# Mutational analysis of a minibinder against TonB

Target, protein TonB from Alphaproteobacteria: MINVKTVLKVAALVSALSLPLSFAQTASAGDIKSWQTSIVKLVAKKQVYPRAAMADELEGKAKVKISIDRSGAITSHELIESSGHEVFDQEVEALVARINPLPTPPAELSDNNLSFVLPLTWAIN

Starting minibinder, 71 residues: SLVTPGERERRRRAFEKSARENIANAQEALGGPVSPAAVEEIFEELRGDIRERFERLMREINEARRAAAAK

Backbone model:
């Protein structure tokens, strides 16, 4: 039905005869979305509500800028927006360590797009 | 006093809403329009983990409240 399937069929048809690189071409557009989804899942799976924050029933929000290299290794992170609570800001650092390395970014993601801002929220009320 | 059944249910709804919002916010931050269907698919994949975290948090609130009451 959809434009993406039509484009992929054309690319696959061109590559179907004995061209071993067809898989790389058919994977390129879907790989960026698949990569983004894998990061969303990884963050959702690894995020923790700190025990000390839960004991005080604190809530918070933060933003961290994460930079990676072509292998997916996290090369730097920067707390862009502090939660105002040390317990959550320390958890941001721990979360970054737990998700490292990220899945390897696809070749189609340019070097200028190997940084992103991750917003984080801790809410229970 | 300890978490009542009414408080537990209210917090469960808030916790799950926040989990969905976190998924949506991360999708948006990574470069795309948010798809409610994709958010739900990810949430459903992680529902067991989210439930386990919620139940742990409820136990921790009760532990903190017991400790405060003992003083």
């Amino acid at each position: 039905m959809i434009n993406v399937k039509t484009v992929l069929k054309v690319a696959a048809l061109v590559s179907a005869l004995s061209l071993p690189l067809s898989f790389a071409q058919t994977a390129s557009a879907g790989d960026i979305k698949s990569w983004q989804t894998s990061i969303v899942k990884l963050v959702a799976k690894k995020q923790v509500y700190p025990r000390a924050a839960m004991a005080d029933e604190l809530e918070g929000k933060a933003k961290v800028k994460i930079s990676i290299d072509r292998s997916g290794a996290i090369t730097s992170h920067e707390l862009i927006e502090s939660s105002g609570h040390e317990v959550f800001d320390q958890e941001v650092e721990a979360l970054v360590a737990r998700i490292n390395p990220l899945p390897t970014p696809p070749a189609e993601l340019s070097d200028n797009n190997l940084s992103f801002v991750l917003p984080l929220t801790w809410a229970i009320n | 006093s300890l978490v009542t059944p009414g408080e537990r249910e209210r917090r469960r709804r808030a916790f799950e809403k926040s989990a969905r919002e976190n998924i949506a916010n991360a999708q948006e931050a990574l470069g795309g329009p948010v798809s409610p269907a994709a958010v739900e698919e990810i949430f459903e994949e992680l529902r067991g983990d989210i439930r386990e975290r919620f139940e742990r948090l409820m136990r921790e609130i009760n532990e903190a409240r017991r400790a405060a009451a003992a003083k």

The site on TonB comprises a helix bearing Gln36, Ile39, Val40, Lys41, Ala44 and Lys45, a loop and helix bearing Tyr49, Arg51 and Met54, and a strand from Phe116 that leads into a tail ending in Ile124 and Asn125. The starting binder covers it with two helices. Helix 1 runs from the target's tail along the strand to Gln36 and Val40, while helix 2 extends from target Lys41 past Met54.

All structures and binding changes are computational predictions, unconfirmed by measurement. Each design is compared with the baseline, the best sequence up to that point, and mutations always refer to the binder.

## 1. Ala14→Phe + Leu30→Gln

Next to the starting baseline, the Ala14→Phe + Leu30→Gln variant is predicted to bind far worse. In helix 1, Phe14 adds target Tyr49, Ala123 and Ile124 to alanine's contact with Asn125. Gln30 keeps the backbone hydrogen bond to target Gln36 but loses leucine's packing against Ile39 and Phe116. A polar amide probably suits that hydrophobic patch poorly, although either mutation could be responsible. Neither is kept.

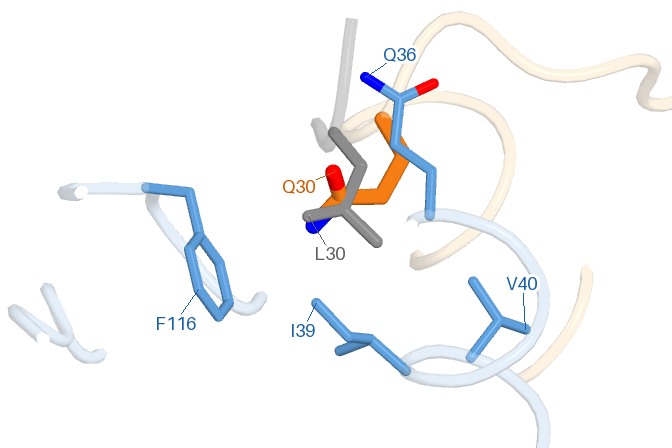
Leu30→Gln near target Gln36, Ile39 and Phe116, with the old side chain gray, the new one orange and target residues blue. Here and below, any dashes link polar atoms that lie close in one sampled model; the discussion ignores those that don't recur across predictions.

## 2. Glu45→Gln + Glu63→Ser

In the modelled complex, Glu45→Gln + Glu63→Ser is an affinity-neutral change. In helix 2, the salt bridge from Glu45 to target Lys41 becomes a hydrogen bond, and position 63 loses a marginal contact with target Arg51. A neutral polar partner appears sufficient for this lysine. The baseline is unchanged.

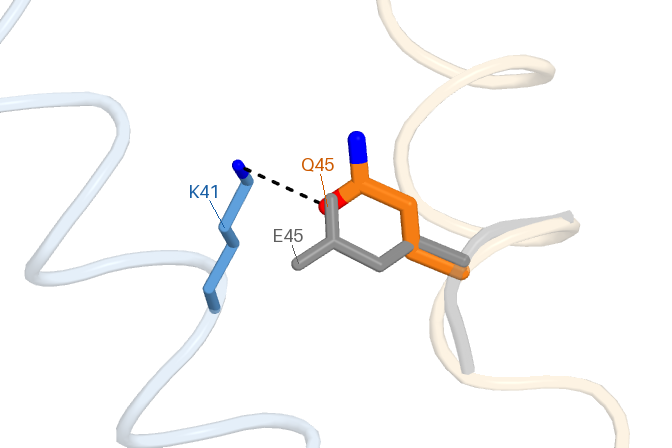
Glu45→Gln beside target Lys41.

## 3. Ala26→Val + Ile42→Phe

Ala26→Val + Ile42→Phe is predicted to be strongly unfavorable for binding. Val26 in helix 1 stays on target Val40 and adds Leu118, while position 42 in helix 2 moves from target Lys41 to Thr37 and Val40. Two enlarged side chains converging on the same valine may crowd the interface. Both are discarded.

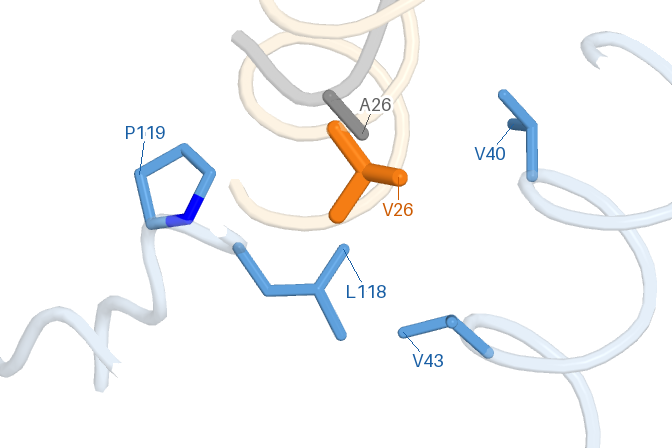
Ala26→Val among target Val40, Val43, Leu118 and Pro119.

## 4. Ala14→His + Phe54→Val

Compared with the baseline, the Ala14→His + Phe54→Val variant is expected to bind worse. His14 retains contact with target Asn125 and adds a hydrogen bond to its backbone. In helix 2, Val54 loses the contact that phenylalanine makes with target Ile124. The lost nonpolar packing may outweigh the new bond, and the pair is dropped.

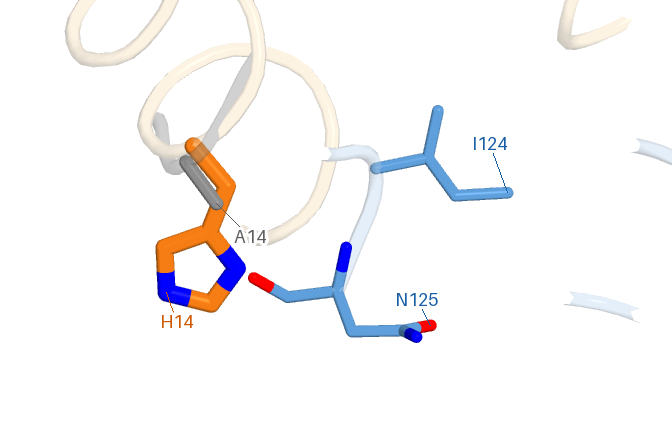
Ala14→His beside target Ile124 and Asn125.

## 5. Asn25→Tyr + Arg53→Tyr

Asn25→Tyr + Arg53→Tyr greatly reduces computed affinity. Tyr25 in helix 1 rests on target Pro119, which asparagine only grazes. In helix 2, Arg53 hydrogen-bonds to the backbone of target Ala44 and Lys45, whereas Tyr53 lies against Val48 and bonds to the Tyr49 backbone. Binder Asp49 gains a salt bridge to target Lys45. The added contacts may not offset the cost of accommodating two rings. The baseline stands.

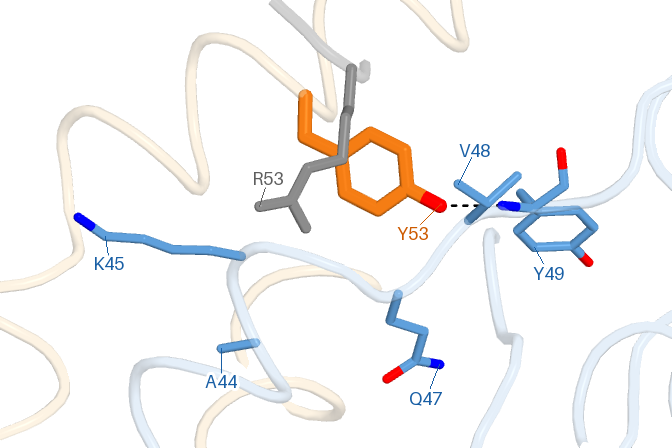
Arg53→Tyr with target Ala44, Lys45, Val48 and Tyr49.

## 6. Ala29→Ile + Ile42→Glu

Ala29→Ile + Ile42→Glu is highly unfavorable for predicted binding. In the baseline, Ala29 touches target Pro119 and Ile42 lies against target Lys41. The variant cannot be placed reliably on TonB, so contacts cannot explain the result, and a salt bridge from Glu42 to the lysine cannot be assumed. Neither mutation is retained.

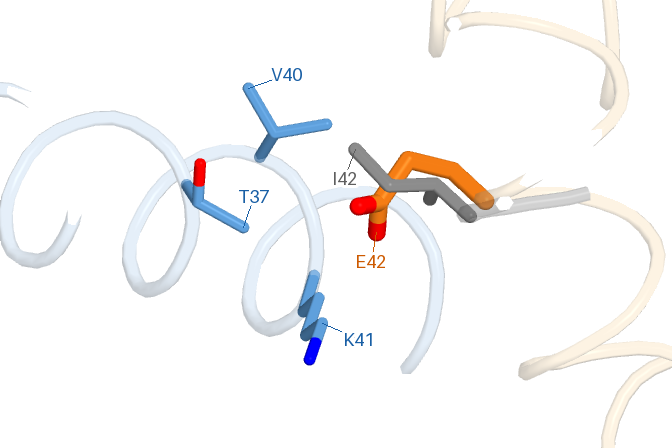
Ile42→Glu with target Thr37, Val40 and Lys41.

## 7. Lys17→Leu + Arg53→Asn

The Lys17→Leu + Arg53→Asn variant is predicted to bind about as well as the baseline. Neither residue at position 17 in helix 1 engages the target consistently. Asn53 gives up arginine's hydrogen bonds to the target backbone and only brushes Gln47, suggesting that those bonds are dispensable here. The baseline remains the starting sequence.

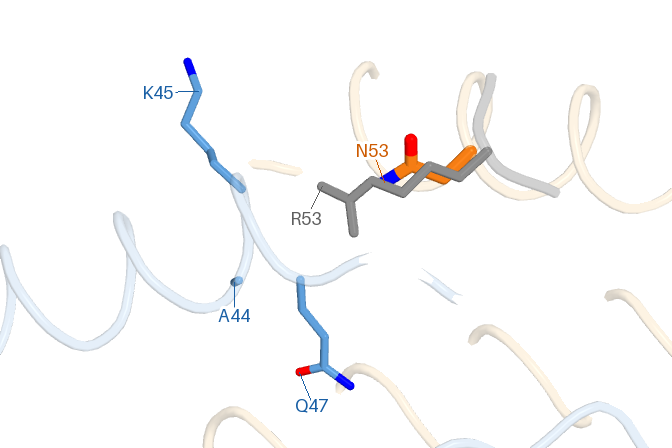
Arg53→Asn near target Ala44, Lys45 and Gln47.

## 8. Ala14→His + Leu57→Met

Ala14→His + Leu57→Met leaves modelled affinity essentially unchanged. His14 again bonds to the backbone of target Asn125. Met57 in helix 2 preserves packing against target Tyr49 and Met54 and adds Ile124. Further contacts form elsewhere with target Thr121, Lys45 and Met54, without net benefit. Tolerance of His14 here points tentatively to Phe54→Val as the liability in design 4. The pair is not adopted.

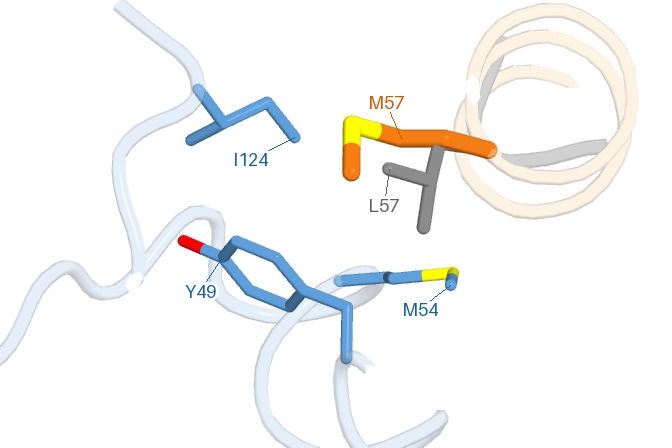
Leu57→Met among target Tyr49, Met54 and Ile124.

## 9. Arg11→Asp + Leu30→Tyr

Arg11→Asp + Leu30→Tyr is computed to be unfavorable for binding. Asp11 in helix 1 loses arginine's salt bridge to target Glu57 and its hydrogen bonds to Ile124 and Asn125. Tyr30 contacts target Gln36 and Val40 and bonds to the Val117 backbone, but leaves Ile39 and Phe116. Either loss could contribute, despite new contacts from binder Lys17 and Asn25. Both mutations are dropped.

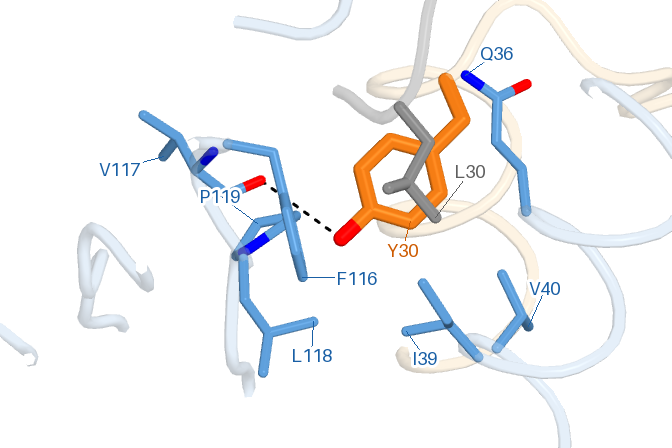
Leu30→Tyr with target Gln36, Ile39, Val40, Phe116 and Val117.

## 10. Met58→Trp + Ala64→Phe

The Met58→Trp + Ala64→Phe variant and the baseline are expected to bind about equally well. Trp58 trades methionine's packing against target Ile124 for a glancing contact with Met54, and Phe64 loses alanine's contact with target Ala55. These helix 2 contacts appear to contribute little. The baseline is retained.

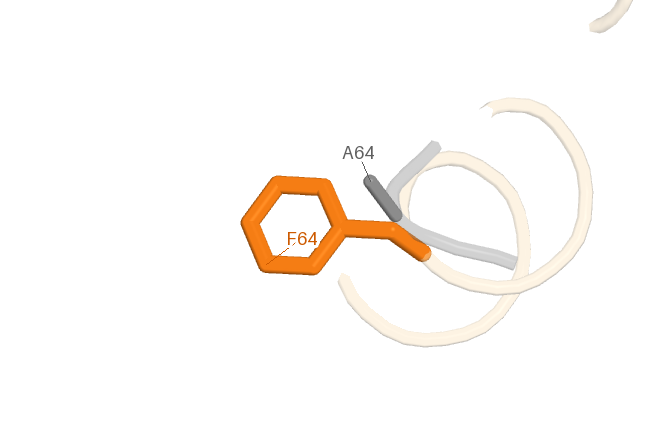
Ala64→Phe, with the old binder superposed on the new pose and no target residue near enough to draw.

## 11. Asn22→Tyr + Arg53→Val

For the modelled complex, Asn22→Tyr + Arg53→Val is a strongly affinity-reducing change. Asn22 in helix 1 hydrogen-bonds to the backbone of target Thr121, whereas Tyr22 lies against target Ala44 and Leu120. Val53 makes no lasting contact. Because design 7 tolerates losing the Arg53 bonds, the missing link to the strand is a plausible cause, though valine may also suit helix 2 poorly. Neither is kept.

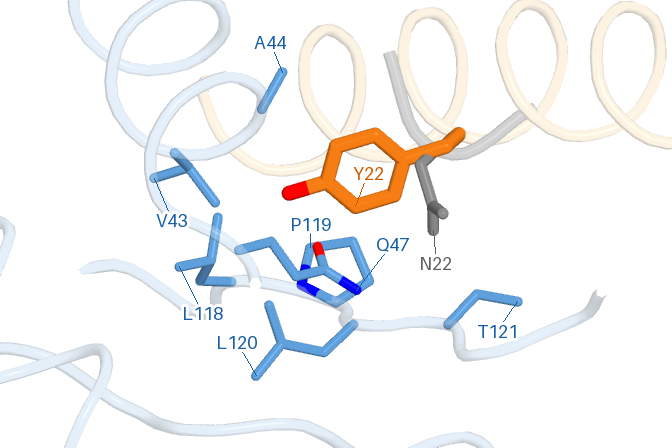
Asn22→Tyr near target Ala44, Leu120 and Thr121.

## 12. Leu30→Phe + Leu46→Tyr

Leu30→Phe + Leu46→Tyr is unfavorable for predicted binding. Phe30 keeps leucine's packing partners and adds target Val40, but lacks the backbone hydrogen bond to Gln36. Position 46 in helix 2 shifts from target Ala44 to Lys41 and Lys45. The rings may fit against the target helix less well than the leucines, which stay in the baseline.

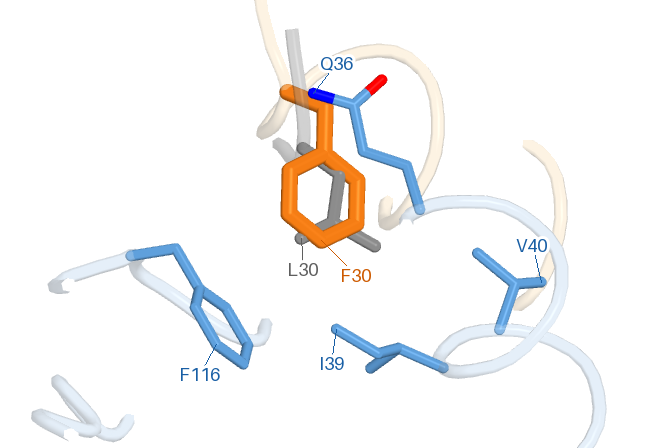
Leu30→Phe among target Gln36, Ile39, Val40 and Phe116.

## 13. Ala14→Leu + Ile42→Asp

Relative to the baseline, the Ala14→Leu + Ile42→Asp variant is predicted to bind far worse. Leu14 touches target Ile124 as well as Asn125, while Asp42 leaves target Lys41 and only skims Val40. Large losses now accompany phenylalanine, glutamate and aspartate at position 42. This suggests that isoleucine's shape and hydrophobicity both matter, although each case includes a second mutation. The pair is discarded.

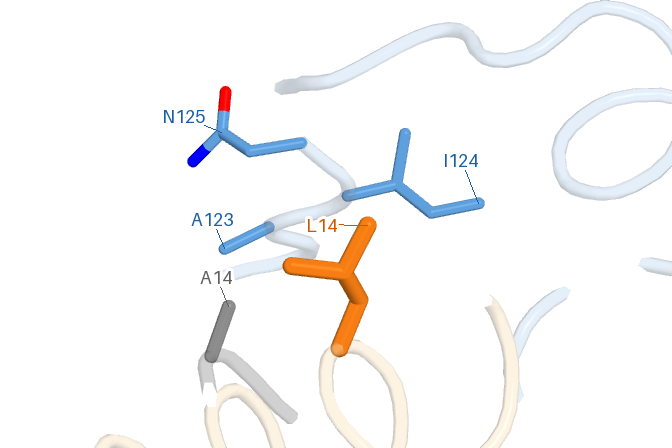
Ala14→Leu beside target Ala123, Ile124 and Asn125.

## 14. Arg11→Met + Arg53→Asn

In the computed complex, Arg11→Met + Arg53→Asn is an affinity-enhancing change. Met11 gives up arginine's contacts with target Glu57, Ile124 and Asn125 and settles against Met54. Binder Ala14 and Phe15 also gain contact with that methionine, and binder Lys17 reaches target Ala123. Asn53 keeps a hydrogen bond to the backbone of target Lys45.

A nonpolar cluster around target Met54 may be worth more than the polar contacts it replaces, which must compete with water. The neutral result with Asn53 in design 7 fits this reading, but Met11 is not tested alone. This design becomes the baseline.

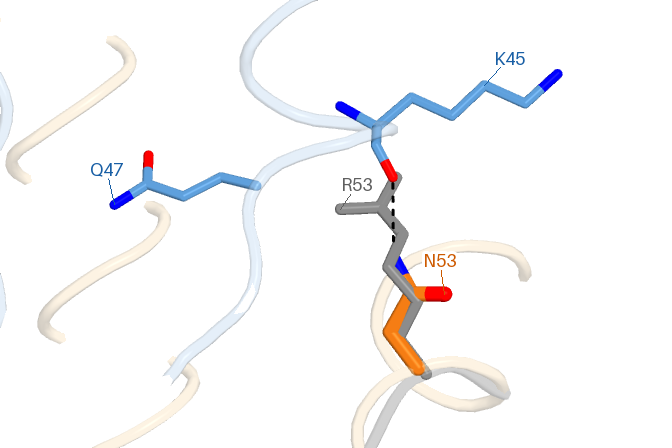
Arg53→Asn near target Lys45 and Gln47, with the old binder superposed on the new pose.

## 15. Ala19→Val + Gly32→Leu

Ala19→Val + Gly32→Leu is predicted to be favorable for binding. Neither original residue has a persistent target contact. Val19 in helix 1 now meets target Gln47, and Leu32, in the loop between the helices, lies against target Lys33 and Gln36. Binder Glu21, Asn25 and Leu46 gain contacts, including a hydrogen bond from Asn25 to the target Pro119 backbone, while binder Asn22 and Ala29 lose packing on target Gln47 and Pro119, respectively. The aliphatic side chains probably bury additional surface, though their separate shares are unknown. Both join the baseline.

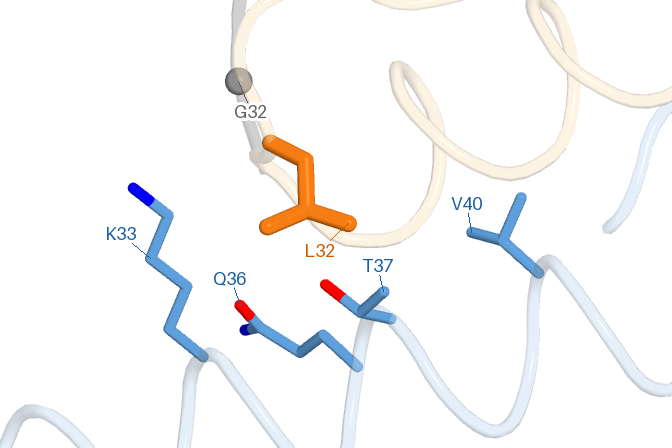
Gly32→Leu with target Lys33, Gln36, Thr37 and Val40.

## 16. Thr4→Ser + Lys71→Gln

Next to the updated baseline, the Thr4→Ser + Lys71→Gln variant is expected to bind about equally well. Both positions lie in terminal loops and have no stable contact with TonB before or after mutation, which probably explains the result. Neither change is carried forward.

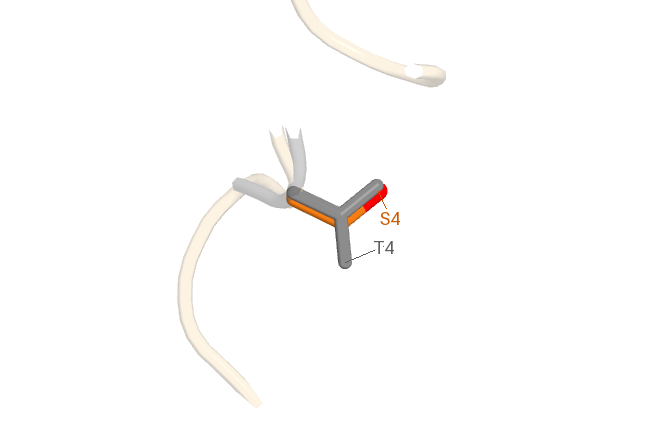
Thr4→Ser, with no target residue near enough to draw.

## 17. Phe15→His + Gln27→Tyr

Phe15→His + Gln27→Tyr is affinity-neutral in the model. In helix 1, His15 replaces phenylalanine's packing against target Tyr49 and Met54 with faint contacts to Gln47 and Met54. Tyr27 stays on target Val40, and binder Ala29 gains target Leu118. Losses and gains may cancel, or both may be small. The baseline is unchanged.

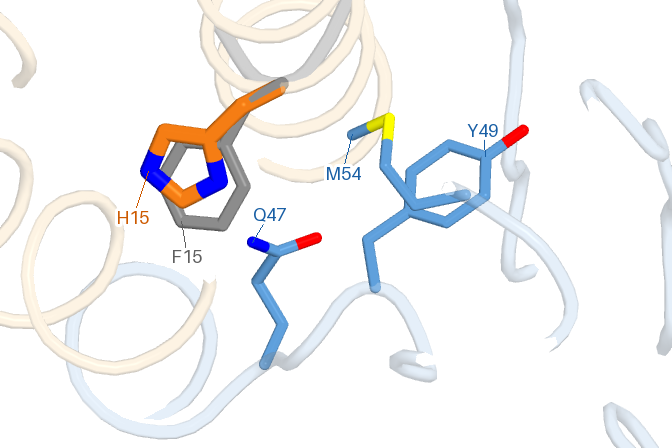
Phe15→His near target Gln47, Tyr49 and Met54.

## 18. Leu32→Val + Ile61→Tyr

Leu32→Val + Ile61→Tyr is computed to be unfavorable for binding. The shorter Val32 keeps target Gln36 but no longer reaches Lys33. Tyr61 in helix 2 keeps target Arg51 and exchanges Met54 for Ala55. Binder Ile42 shifts from target Lys41 to Val40, and binder Glu60 loses its packing against target Arg51. Poorer coverage at either end of the site could account for the decline. Neither mutation is kept.

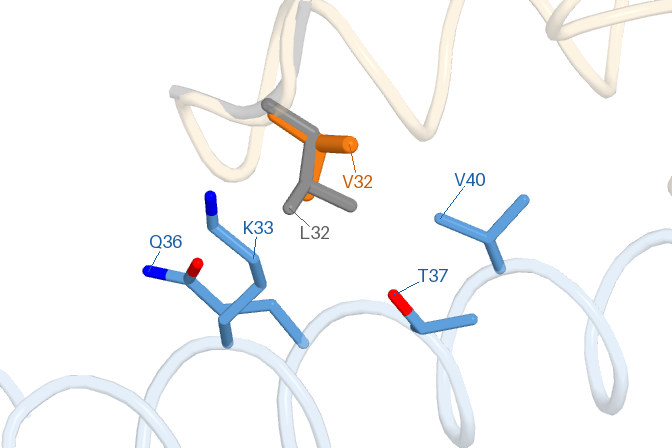
Leu32→Val with target Lys33, Gln36, Thr37 and Val40.

## Final design and preferences of the site

Design 15 is the best overall. It carries Arg11→Met + Ala19→Val + Gly32→Leu + Arg53→Asn and is predicted, with a confidently modelled interface, to bind far better than the starting binder.

Final sequence: SLVTPGERERMRRAFEKSVRENIANAQEALGLPVSPAAVEEIFEELRGDIRENFERLMREINEARRAAAAK

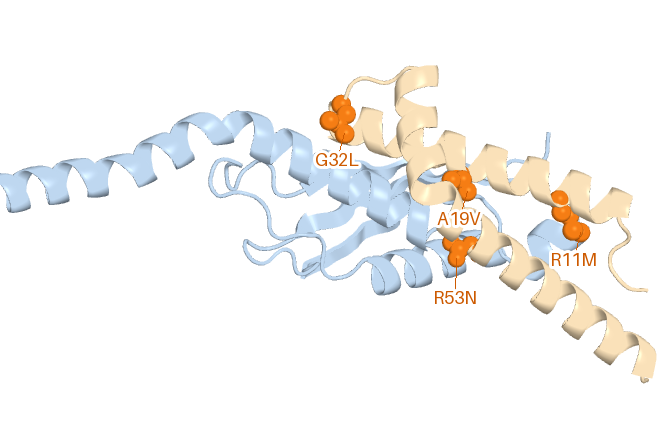
The final complex, with TonB pale blue, the binder pale orange and side chains that differ from the start as orange spheres.

The predictions favor nonpolar coverage at both ends of the site, although paired mutations make each positional preference an inference. At one end, binder Met11, Ala14, Phe15, Leu57 and Ile61 surround target Met54. At the other, binder Leu30 fits against target Gln36, Ile39 and Phe116, and Leu32 extends the contact to target Lys33. Between them, the favored arrangement has a small Ala26 on target Val40 and aliphatic Ile42 and Leu46 along target Lys41 and Lys45.

The favored polar contacts come from short amides, with binder Asn22, Asn25 and Asn53 bonding to the target backbone at Thr121, Pro119 and Lys45. Salt bridges from binder positions 11 and 45 appear dispensable.

The predictions argue against acidic or aromatic residues at binder position 42, glutamine or aromatics at 30, and, more tentatively, shrinking Phe54. Tyrosine at 22, 25, 46, 53 or 61 likewise occurs only in designs with weaker predicted binding. Overall, the models favor adding moderate aliphatic bulk at the edges of the interface while preserving its central packing and its hydrogen bonds to the target strand.